A nanobody against a PemK/MazF family toxin

A tyrosine on a helix near the C-terminus is the landmark of this site on a type II toxin-antitoxin system PemK/MazF family toxin from Lactobacillales. All the structures and binding outcomes described here come from prediction, and none has been measured.

The target sequence: MEPMELYIADVPFDENNQSKIRPALVVEVKSKYVTLFKITSQYTHKSETIKELYYPIKDWHAAGLKTASYVDTHRTYDVTKAAVFNRRPLGKLTAHDIMSLYEFIQKKH

The starting nanobody: QLQLQESGPGLVKPSETLSLTCTVSGGSVNKFLYYWGWIRQPPGKGLEWIGHIHYLGSAYYNPSLENRVTISVDTSKNQFSLKLSSVTAADTAVYYCARGNVMKKPDSPDGFDYRGQGTLVTVSS

Structure prediction before any mutation:
Amino acid sequence: MEPMELYIADVPFDENNQSKIRPALVVEVKSKYVTLFKITSQYTHKSETIKELYYPIKDWHAAGLKTASYVDTHRTYDVTKAAVFNRRPLGKLTAHDIMSLYEFIQKKH
Amino acid sequence: QLQLQESGPGLVKPSETLSLTCTVSGGSVNKFLYYWGWIRQPPGKGLEWIGHIHYLGSAYYNPSLENRVTISVDTSKNQFSLKLSSVTAADTAVYYCARGNVMKKPDSPDGFDYRGQGTLVTVSS
Repeated sequence: MEPMELYIADVPFDENNQSKIRPALVVEVKSKYVTLFKITSQYTHKSETIKELYYPIKDWHAAGLKTASYVDTHRTYDVTKAAVFNRRPLGKLTAHDIMSLYEFIQKKH
Repeated sequence: QLQLQESGPGLVKPSETLSLTCTVSGGSVNKFLYYWGWIRQPPGKGLEWIGHIHYLGSAYYNPSLENRVTISVDTSKNQFSLKLSSVTAADTAVYYCARGNVMKKPDSPDGFDYRGQGTLVTVSS
């Protein structure tokens, strides 16, 4: 498991004790925990305020995703490594997307 | 435990370049979630944000300084640096290197979560 790889993970909701199995971007790997951003393909149903924090992945097919997808940058999540279900990643963000994601976060936050 | 240590000359002549290095220990500069920056405090004044850099090489500067400032990162030495050219007496300050989280506003001294002890740089003829 390396930074900037995509996995299927069990990620908590913001407002309750529930969670959802979904694509996620690993941004930091610690001994027992990983830090994630959520990945979503459901852009058009969100408010304009929420959409301002969704980074559109440019090379999503090359990264191993099946459809146009977004990094939800409103917050990170720390989860145990047990919450990450795949032994192998779906893929990895391209170098272009890694740089563009940082620049997006810098501009919007 | 993360530590940041400033190093460089404490005395710089007017019109010359101020050059400082920050050595990072107990952590790595090569992390997506963090940026590395410089702030300063002139005598009797508040803290001023100078700029910051991400390890991928993307840098942002205070508009008041951007024509004179360069911040660089060296991941192989786990260091980042400040160069401020054409200095005057107004550049006399305590300089701090610092780390911040990319999820925070990085254009303010309050956006950094760790900083070094600081080093006084005096600009004098």

Numbering runs sequentially along each chain, with no antibody scheme applied. The target's tyrosine, Y102, shares its helix with I98, M99, L101, E103, I105 and Q106. Strand residues M4, V27, E28, T35 and F37 and loop residues T73, R75, T76 and H109 complete the site. The nanobody's CDR1 spans strands and helix, CDR2 lies along the helix, and CDR3 reaches toward the loops. Each variant is made from, and compared with, the working design, meaning the best one so far.

1. V102I and P106R, both in CDR3, together give a better predicted binder. The isoleucine rests against target Y102 and I105 as the valine does, with an extra carbon to bury. The arginine gives up the proline's contact with target Q106 and finds no consistent partner. A snugger hydrophobic fit is plausible, but neither substitution can be credited separately. Both enter the working design.

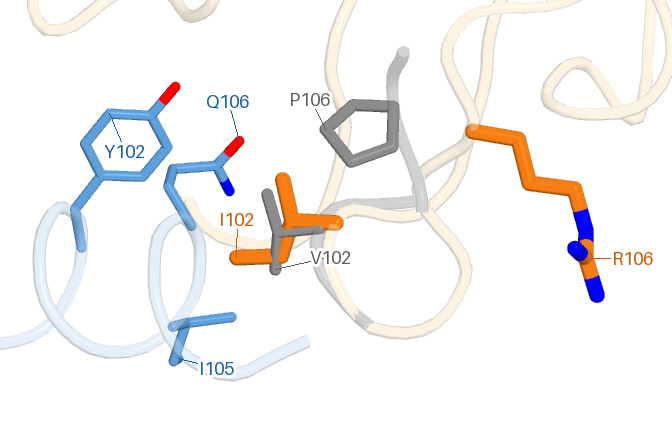
V102I and P106R beside target Y102, I105 and Q106, with old side chains in gray, new ones in orange and target residues in blue. Dashes in these pictures mark polar contacts in a single prediction; the text goes by what most predictions agree on, which may be fewer bonds.

2. Y35F in CDR1 with I102V in CDR3 leaves predicted binding about level. The binder's tyrosine has no regular contact, and phenylalanine only grazes target Y102. Valine still meets target Y102 and I105, so either branched hydrophobic residue appears workable there. The working design keeps Y35 and I102.

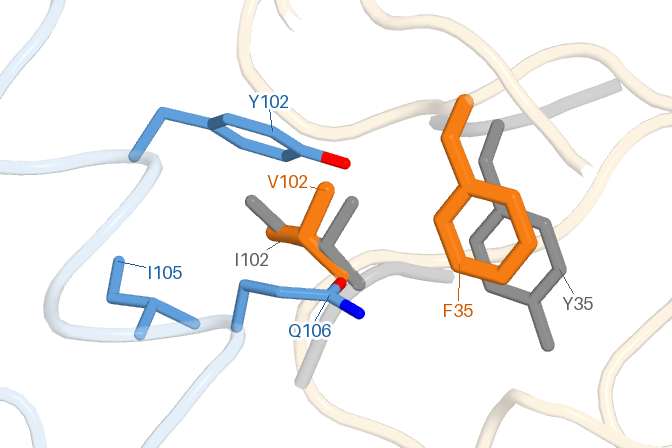
Y35F and I102V near target Y102, I105 and Q106.

3. K31R and F32V, neighbors in CDR1, bring a large predicted loss. Binder F32 nestles among target M4, I98, L101, Y102 and I105, whereas valine reaches only M4. The lysine's salt bridge to target E28 also goes, with arginine just brushing that residue despite its equal charge. An underfilled hydrophobic pocket and a broken ion pair could each contribute, and neither substitution is kept.

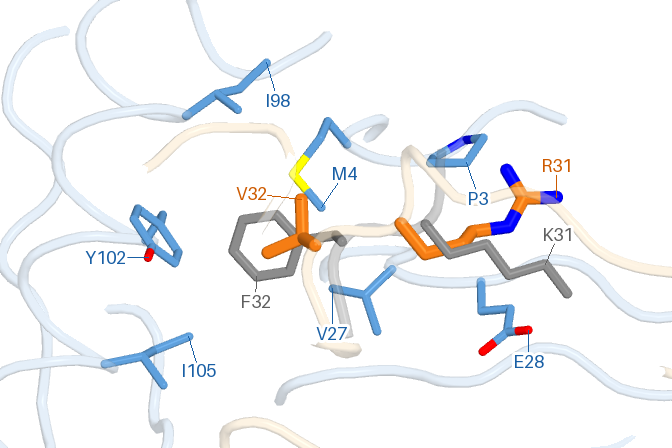
K31R and F32V with target M4, E28, I98, Y102 and I105.

4. F32I in CDR1 and I102N in CDR3 make a much poorer predicted binder. Isoleucine at 32 contacts target M4, V27, L101 and Y102 but misses I98 and I105, which the ring reaches. The polar asparagine stays on target I105 and loses Y102, and the salt bridge from binder K31 disappears. The pair probably covers the helix's hydrophobic face less well, and it is dropped.

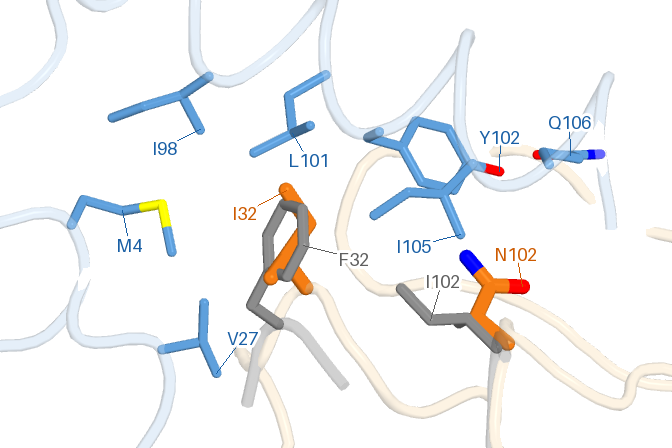
F32I and I102N among target M4, V27, I98, L101, Y102 and I105.

5. M103L, alone in CDR3, makes no real difference in silico. Leucine keeps the methionine's contacts with target F37, R75, I105 and H109, giving up only T73. This patch seems to accept a branched hydrophobic side chain as readily as a flexible one. The working design stays as it is.

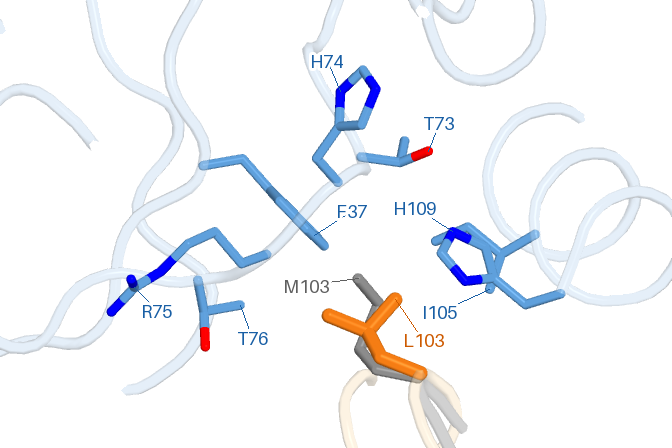
M103L against target F37, T73, R75, I105 and H109.

6. L33E in CDR1 with I102H in CDR3 is expected to reduce affinity sharply. In the working design, L33 lies against target V27, T35, F37 and T76, and I102 against target Y102 and I105. The variant cannot be placed reliably on the target, so there are no new contacts to read. Burying a carboxylate and a polar ring in place of hydrocarbon is a likely cost, and both are discarded.

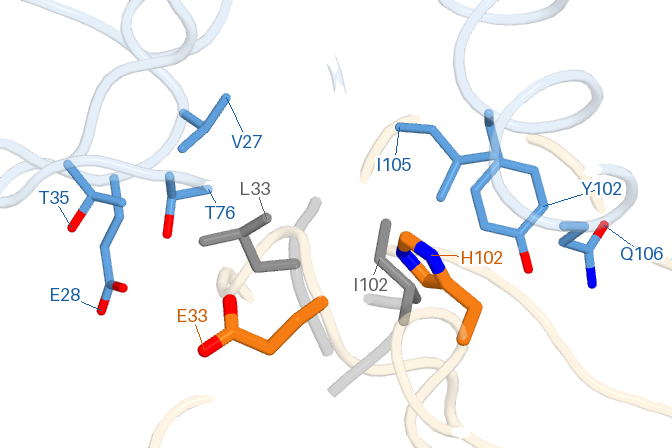
L33E and I102H with target V27, E28, T35, T76, Y102 and I105.

7. With L33N and I102T at those same positions, the nanobody underperforms badly in silico. Asparagine leaves the leucine's patch to hydrogen-bond with target E28, which loses its salt bridge to binder K31. Binder T102 retains target Y102 and I105 and adds a backbone hydrogen bond with target Q106. The new polar contacts apparently fail to repay what is lost, and the working design is unchanged.

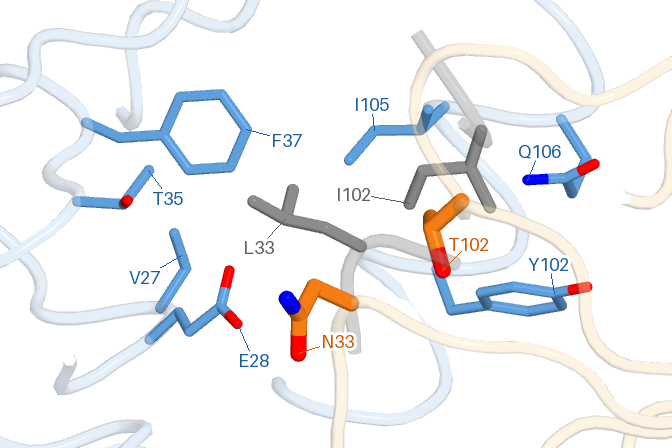
L33N and I102T near target V27, E28, F37, Y102 and Q106.

8. S58I in CDR2 with M103L in CDR3 yields a predicted gain. Serine touches only target Y102, while isoleucine spreads across target M99, Y102 and E103 on successive helical turns. The leucine behaves as in variant 5, where it is neutral alone, so the gain most likely comes from the extra surface that binder I58 buries. Both substitutions are carried forward.

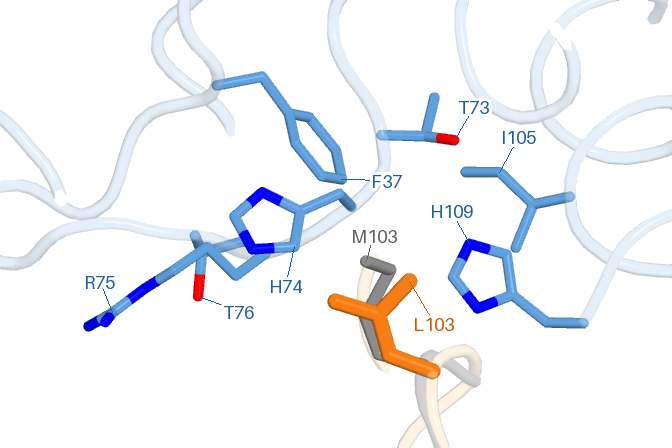
M103L beside target F37, T73, R75, I105 and H109.

9. R106D in CDR3 is expected to leave affinity much the same. In the current model the arginine reaches target Q106 and H109, hydrogen-bonding to their backbones and to the glutamine side chain. Aspartate keeps only a hydrogen bond to Q106. Tolerance of a charge reversal suggests that the arginine's contacts add little, though it stays in the working design.

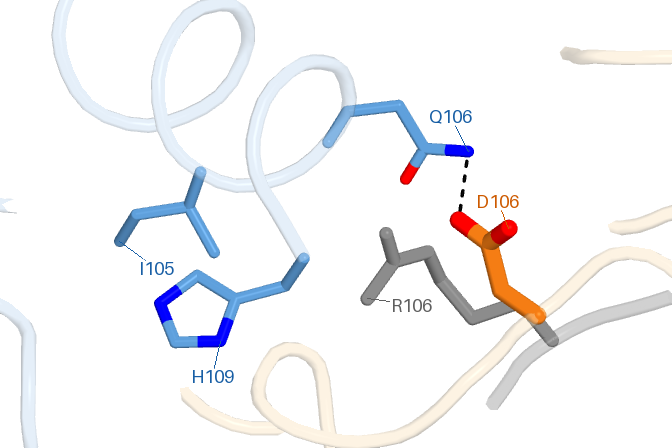
R106D beside target I105, Q106 and H109.

10. L56Y in CDR2 gives a poorer predicted binder. Leucine lies across target I98, M99 and Y102, but tyrosine holds only I98. The longer, flat side chain probably cannot follow the helix surface as the branched one does, so leucine remains.

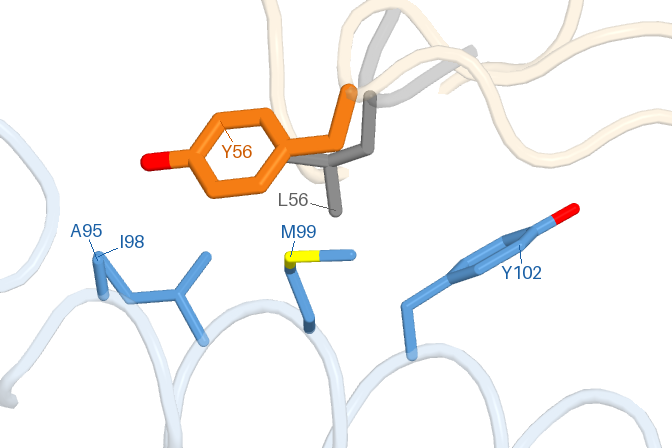
L56Y against target A95, I98, M99 and Y102.

11. Y55G, next door in CDR2, is about neutral in silico. The tyrosine merely skims target I98, and glycine makes no lasting contact. Removing a whole ring at so little cost suggests that this position is peripheral. The working design retains Y55.

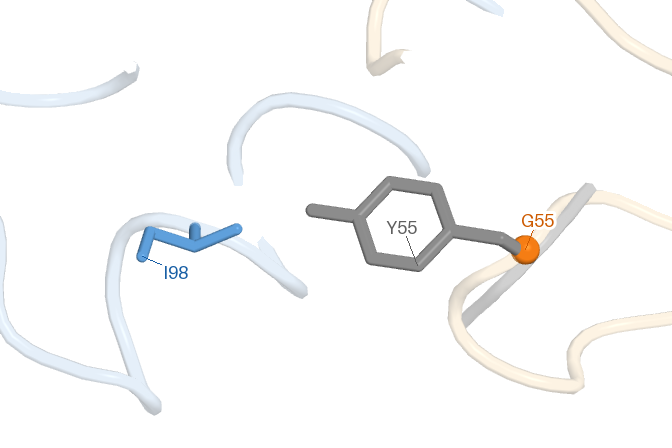
Y55G near target I98.

12. F32L in CDR1 and I58L in CDR2 produce a large predicted loss. Leucine at 58 meets the same target residues as isoleucine: M99, Y102 and E103. Leucine at 32 touches target M4 and V27 but lets go of I98, L101, Y102 and I105 on the helix. The contacts point to the missing ring, although an effect at 58 cannot be excluded. Neither is kept.

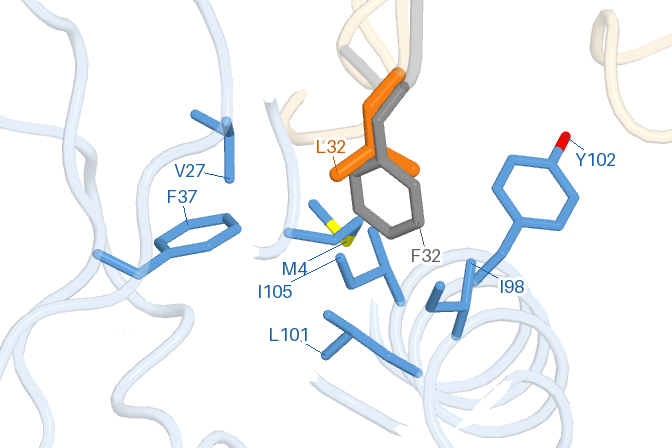
F32L among target M4, V27, I98, L101, Y102 and I105.

13. Y35R in CDR1 is expected to enhance affinity. Where tyrosine has no settled partner, arginine hydrogen-bonds to target Q106. Its long, flexible side chain ends in donors that suit a glutamine's amide oxygen, and with no other contact changing, that bond is the likely explanation. R35 joins the working design.

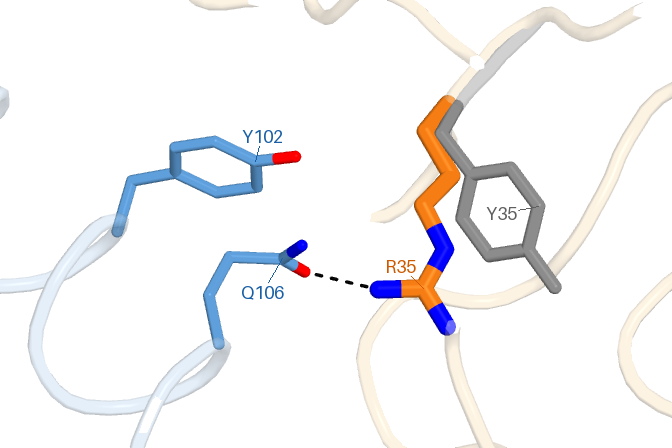
Y35R with target Y102 and Q106.

14. F32N in CDR1 with L103D in CDR3 makes a far poorer predicted binder. The phenylalanine fills the pocket between the target's strands and helix, while the leucine sits against target F37, R75, I105 and H109. With both replaced, no trustworthy binding arrangement emerges. Small polar side chains presumably cannot stand in for this packing, even with target R75 nearby as a possible partner for aspartate. The pair is set aside.

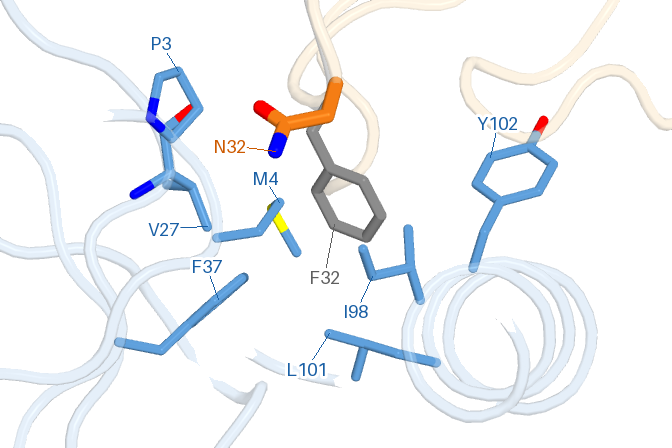
F32N, with the variant laid onto the earlier design's pose, among target M4, V27, I98, L101 and Y102.

15. R106H in CDR3 performs on a par with the working design in silico. Arginine here leans on target Q106, and histidine scarcely reaches it. As with aspartate, thinning the contact seems to matter little, and the substitution is not adopted.

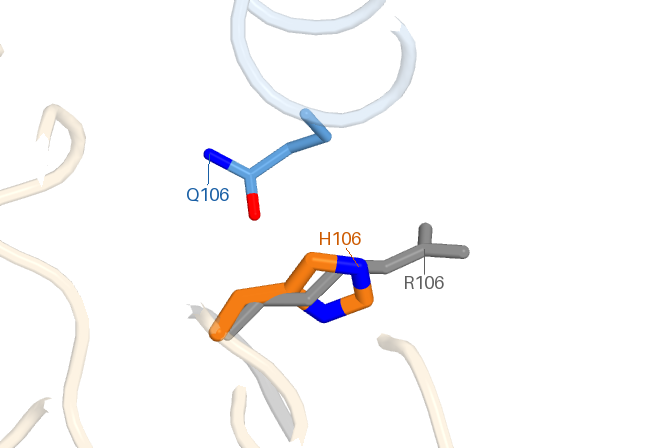
R106H next to target Q106.

16. H52M and H54W, both in CDR2, are expected to reduce affinity greatly. Position 52 is marginal to the interface with either side chain. Tryptophan at 54 keeps the histidine's contact with target Y102 and adds M99, but binder L56 loses target I98, and binder Y60 and R106 both lose target Q106. The bulky indole may push the binder out of register, or methionine may reshape the loop. Both histidines stay.

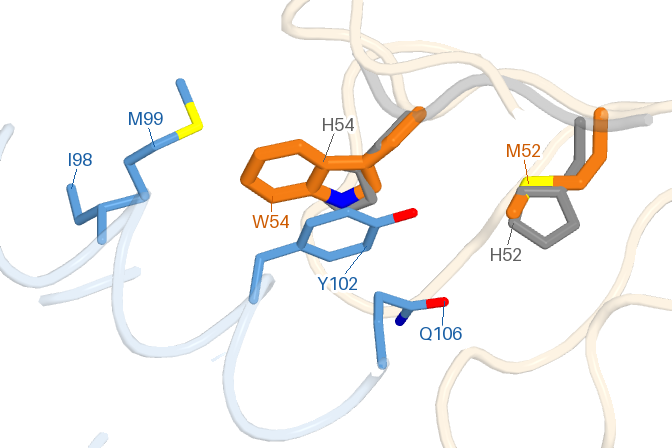
H52M and H54W along target I98, M99, Y102 and Q106.

17. With H54L and I58L in CDR2, the variant underperforms by a wide margin in silico. Leucine at 54 still meets target Y102, but leucine at 58 keeps only M99, losing Y102 and E103. CDR1 is affected too: binder F32 gains a backbone hydrogen bond with target Y102 but loses I98, and binder L33 loses target F37 and T76. This suggests a less favorable seating overall, for which neither substitution can be singled out. Both are dropped.

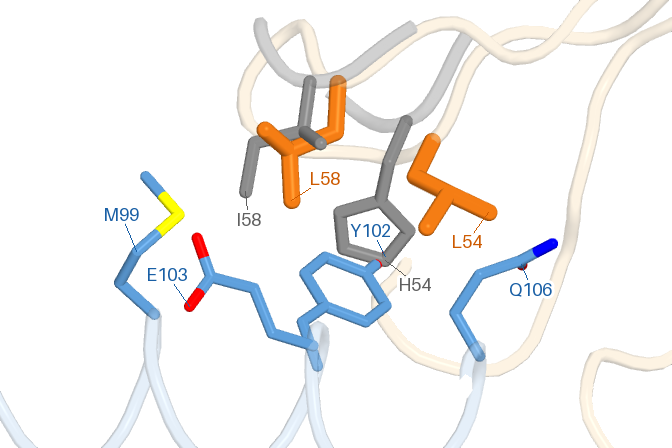
H54L and I58L along target M99, Y102, E103 and Q106.

18. Y60R in CDR2 and R106K in CDR3 bring neither a predicted gain nor a loss. Arginine at 60 rests on target Q106 as tyrosine does, and lysine at 106 trades packing against that glutamine for a hydrogen bond to its backbone. This polar edge appears to accept several long side chains. The working design carries on without either.

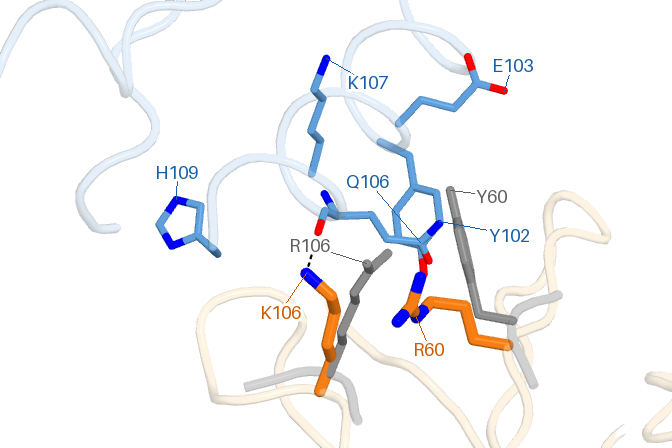
Y60R and R106K around target E103, Q106, K107 and H109.

19. Y55H in CDR2 with R106P in CDR3 gives a comparable predicted binder. Histidine loses the tyrosine's glancing contact with target I98, and the restored proline lies against target Q106 and H109. Both positions again look permissive, and neither substitution is taken up.

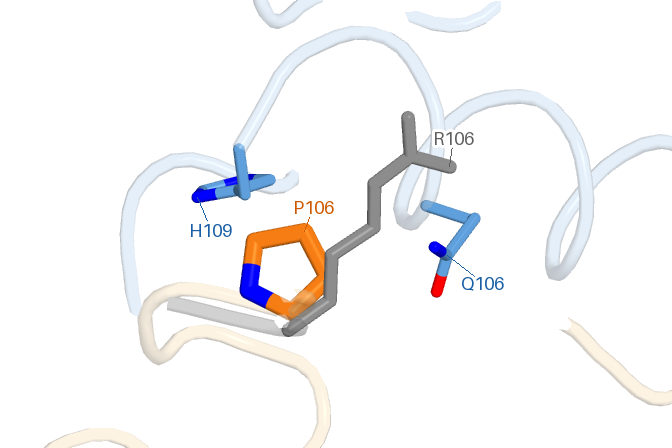
R106P beside target Q106 and H109.

The best design overall is variant 13, which carries Y35R, S58I, V102I, M103L and P106R. It is a far better predicted binder than the starting nanobody, and its interface is modelled with confidence.

Its sequence: QLQLQESGPGLVKPSETLSLTCTVSGGSVNKFLYRWGWIRQPPGKGLEWIGHIHYLGIAYYNPSLENRVTISVDTSKNQFSLKLSSVTAADTAVYYCARGNILKKRDSPDGFDYRGQGTLVTVSS

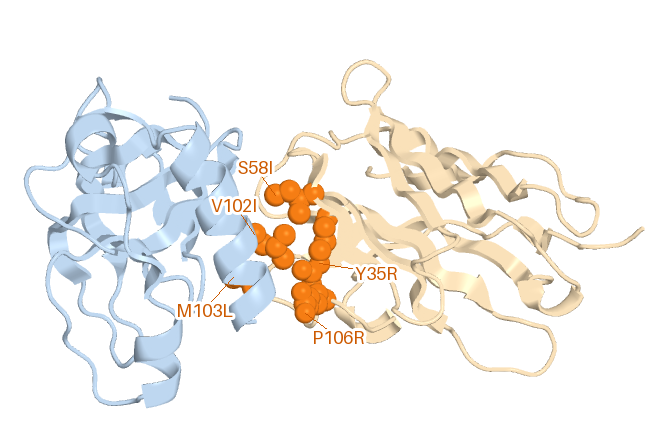
The whole final complex, with the target in pale blue, the binder in pale orange and side chains that differ from the start as orange spheres.

The predictions favor a binder that wraps the target helix around Y102 in closely fitting hydrophobic side chains. In CDR1 they favor phenylalanine at 32 to span strands and helix, leucine at 33 over target V27 and F37, and lysine at 31 paired with target E28. Every variant that alters these positions suffers a large predicted loss, though always with a second substitution present. In CDR2 they favor histidine at 54, leucine at 56 and isoleucine at 58. In CDR3, isoleucine or valine suits 102, and leucine or methionine suits 103. The clearest predicted gains come from covering more helix with I58 and from reaching target Q106 with the hydrogen-bond donor R35. Binder positions 55 and 106, and on thinner evidence 60, leave room for variation.

The changes to avoid, by these predictions, are a smaller side chain at binder position 32, polar or charged residues at 32, 33, 102 or 103, and larger rings at 54 or 56. Even leucine at 58 appears only in much poorer predicted binders, which suggests that shape matters here as well as hydrophobicity.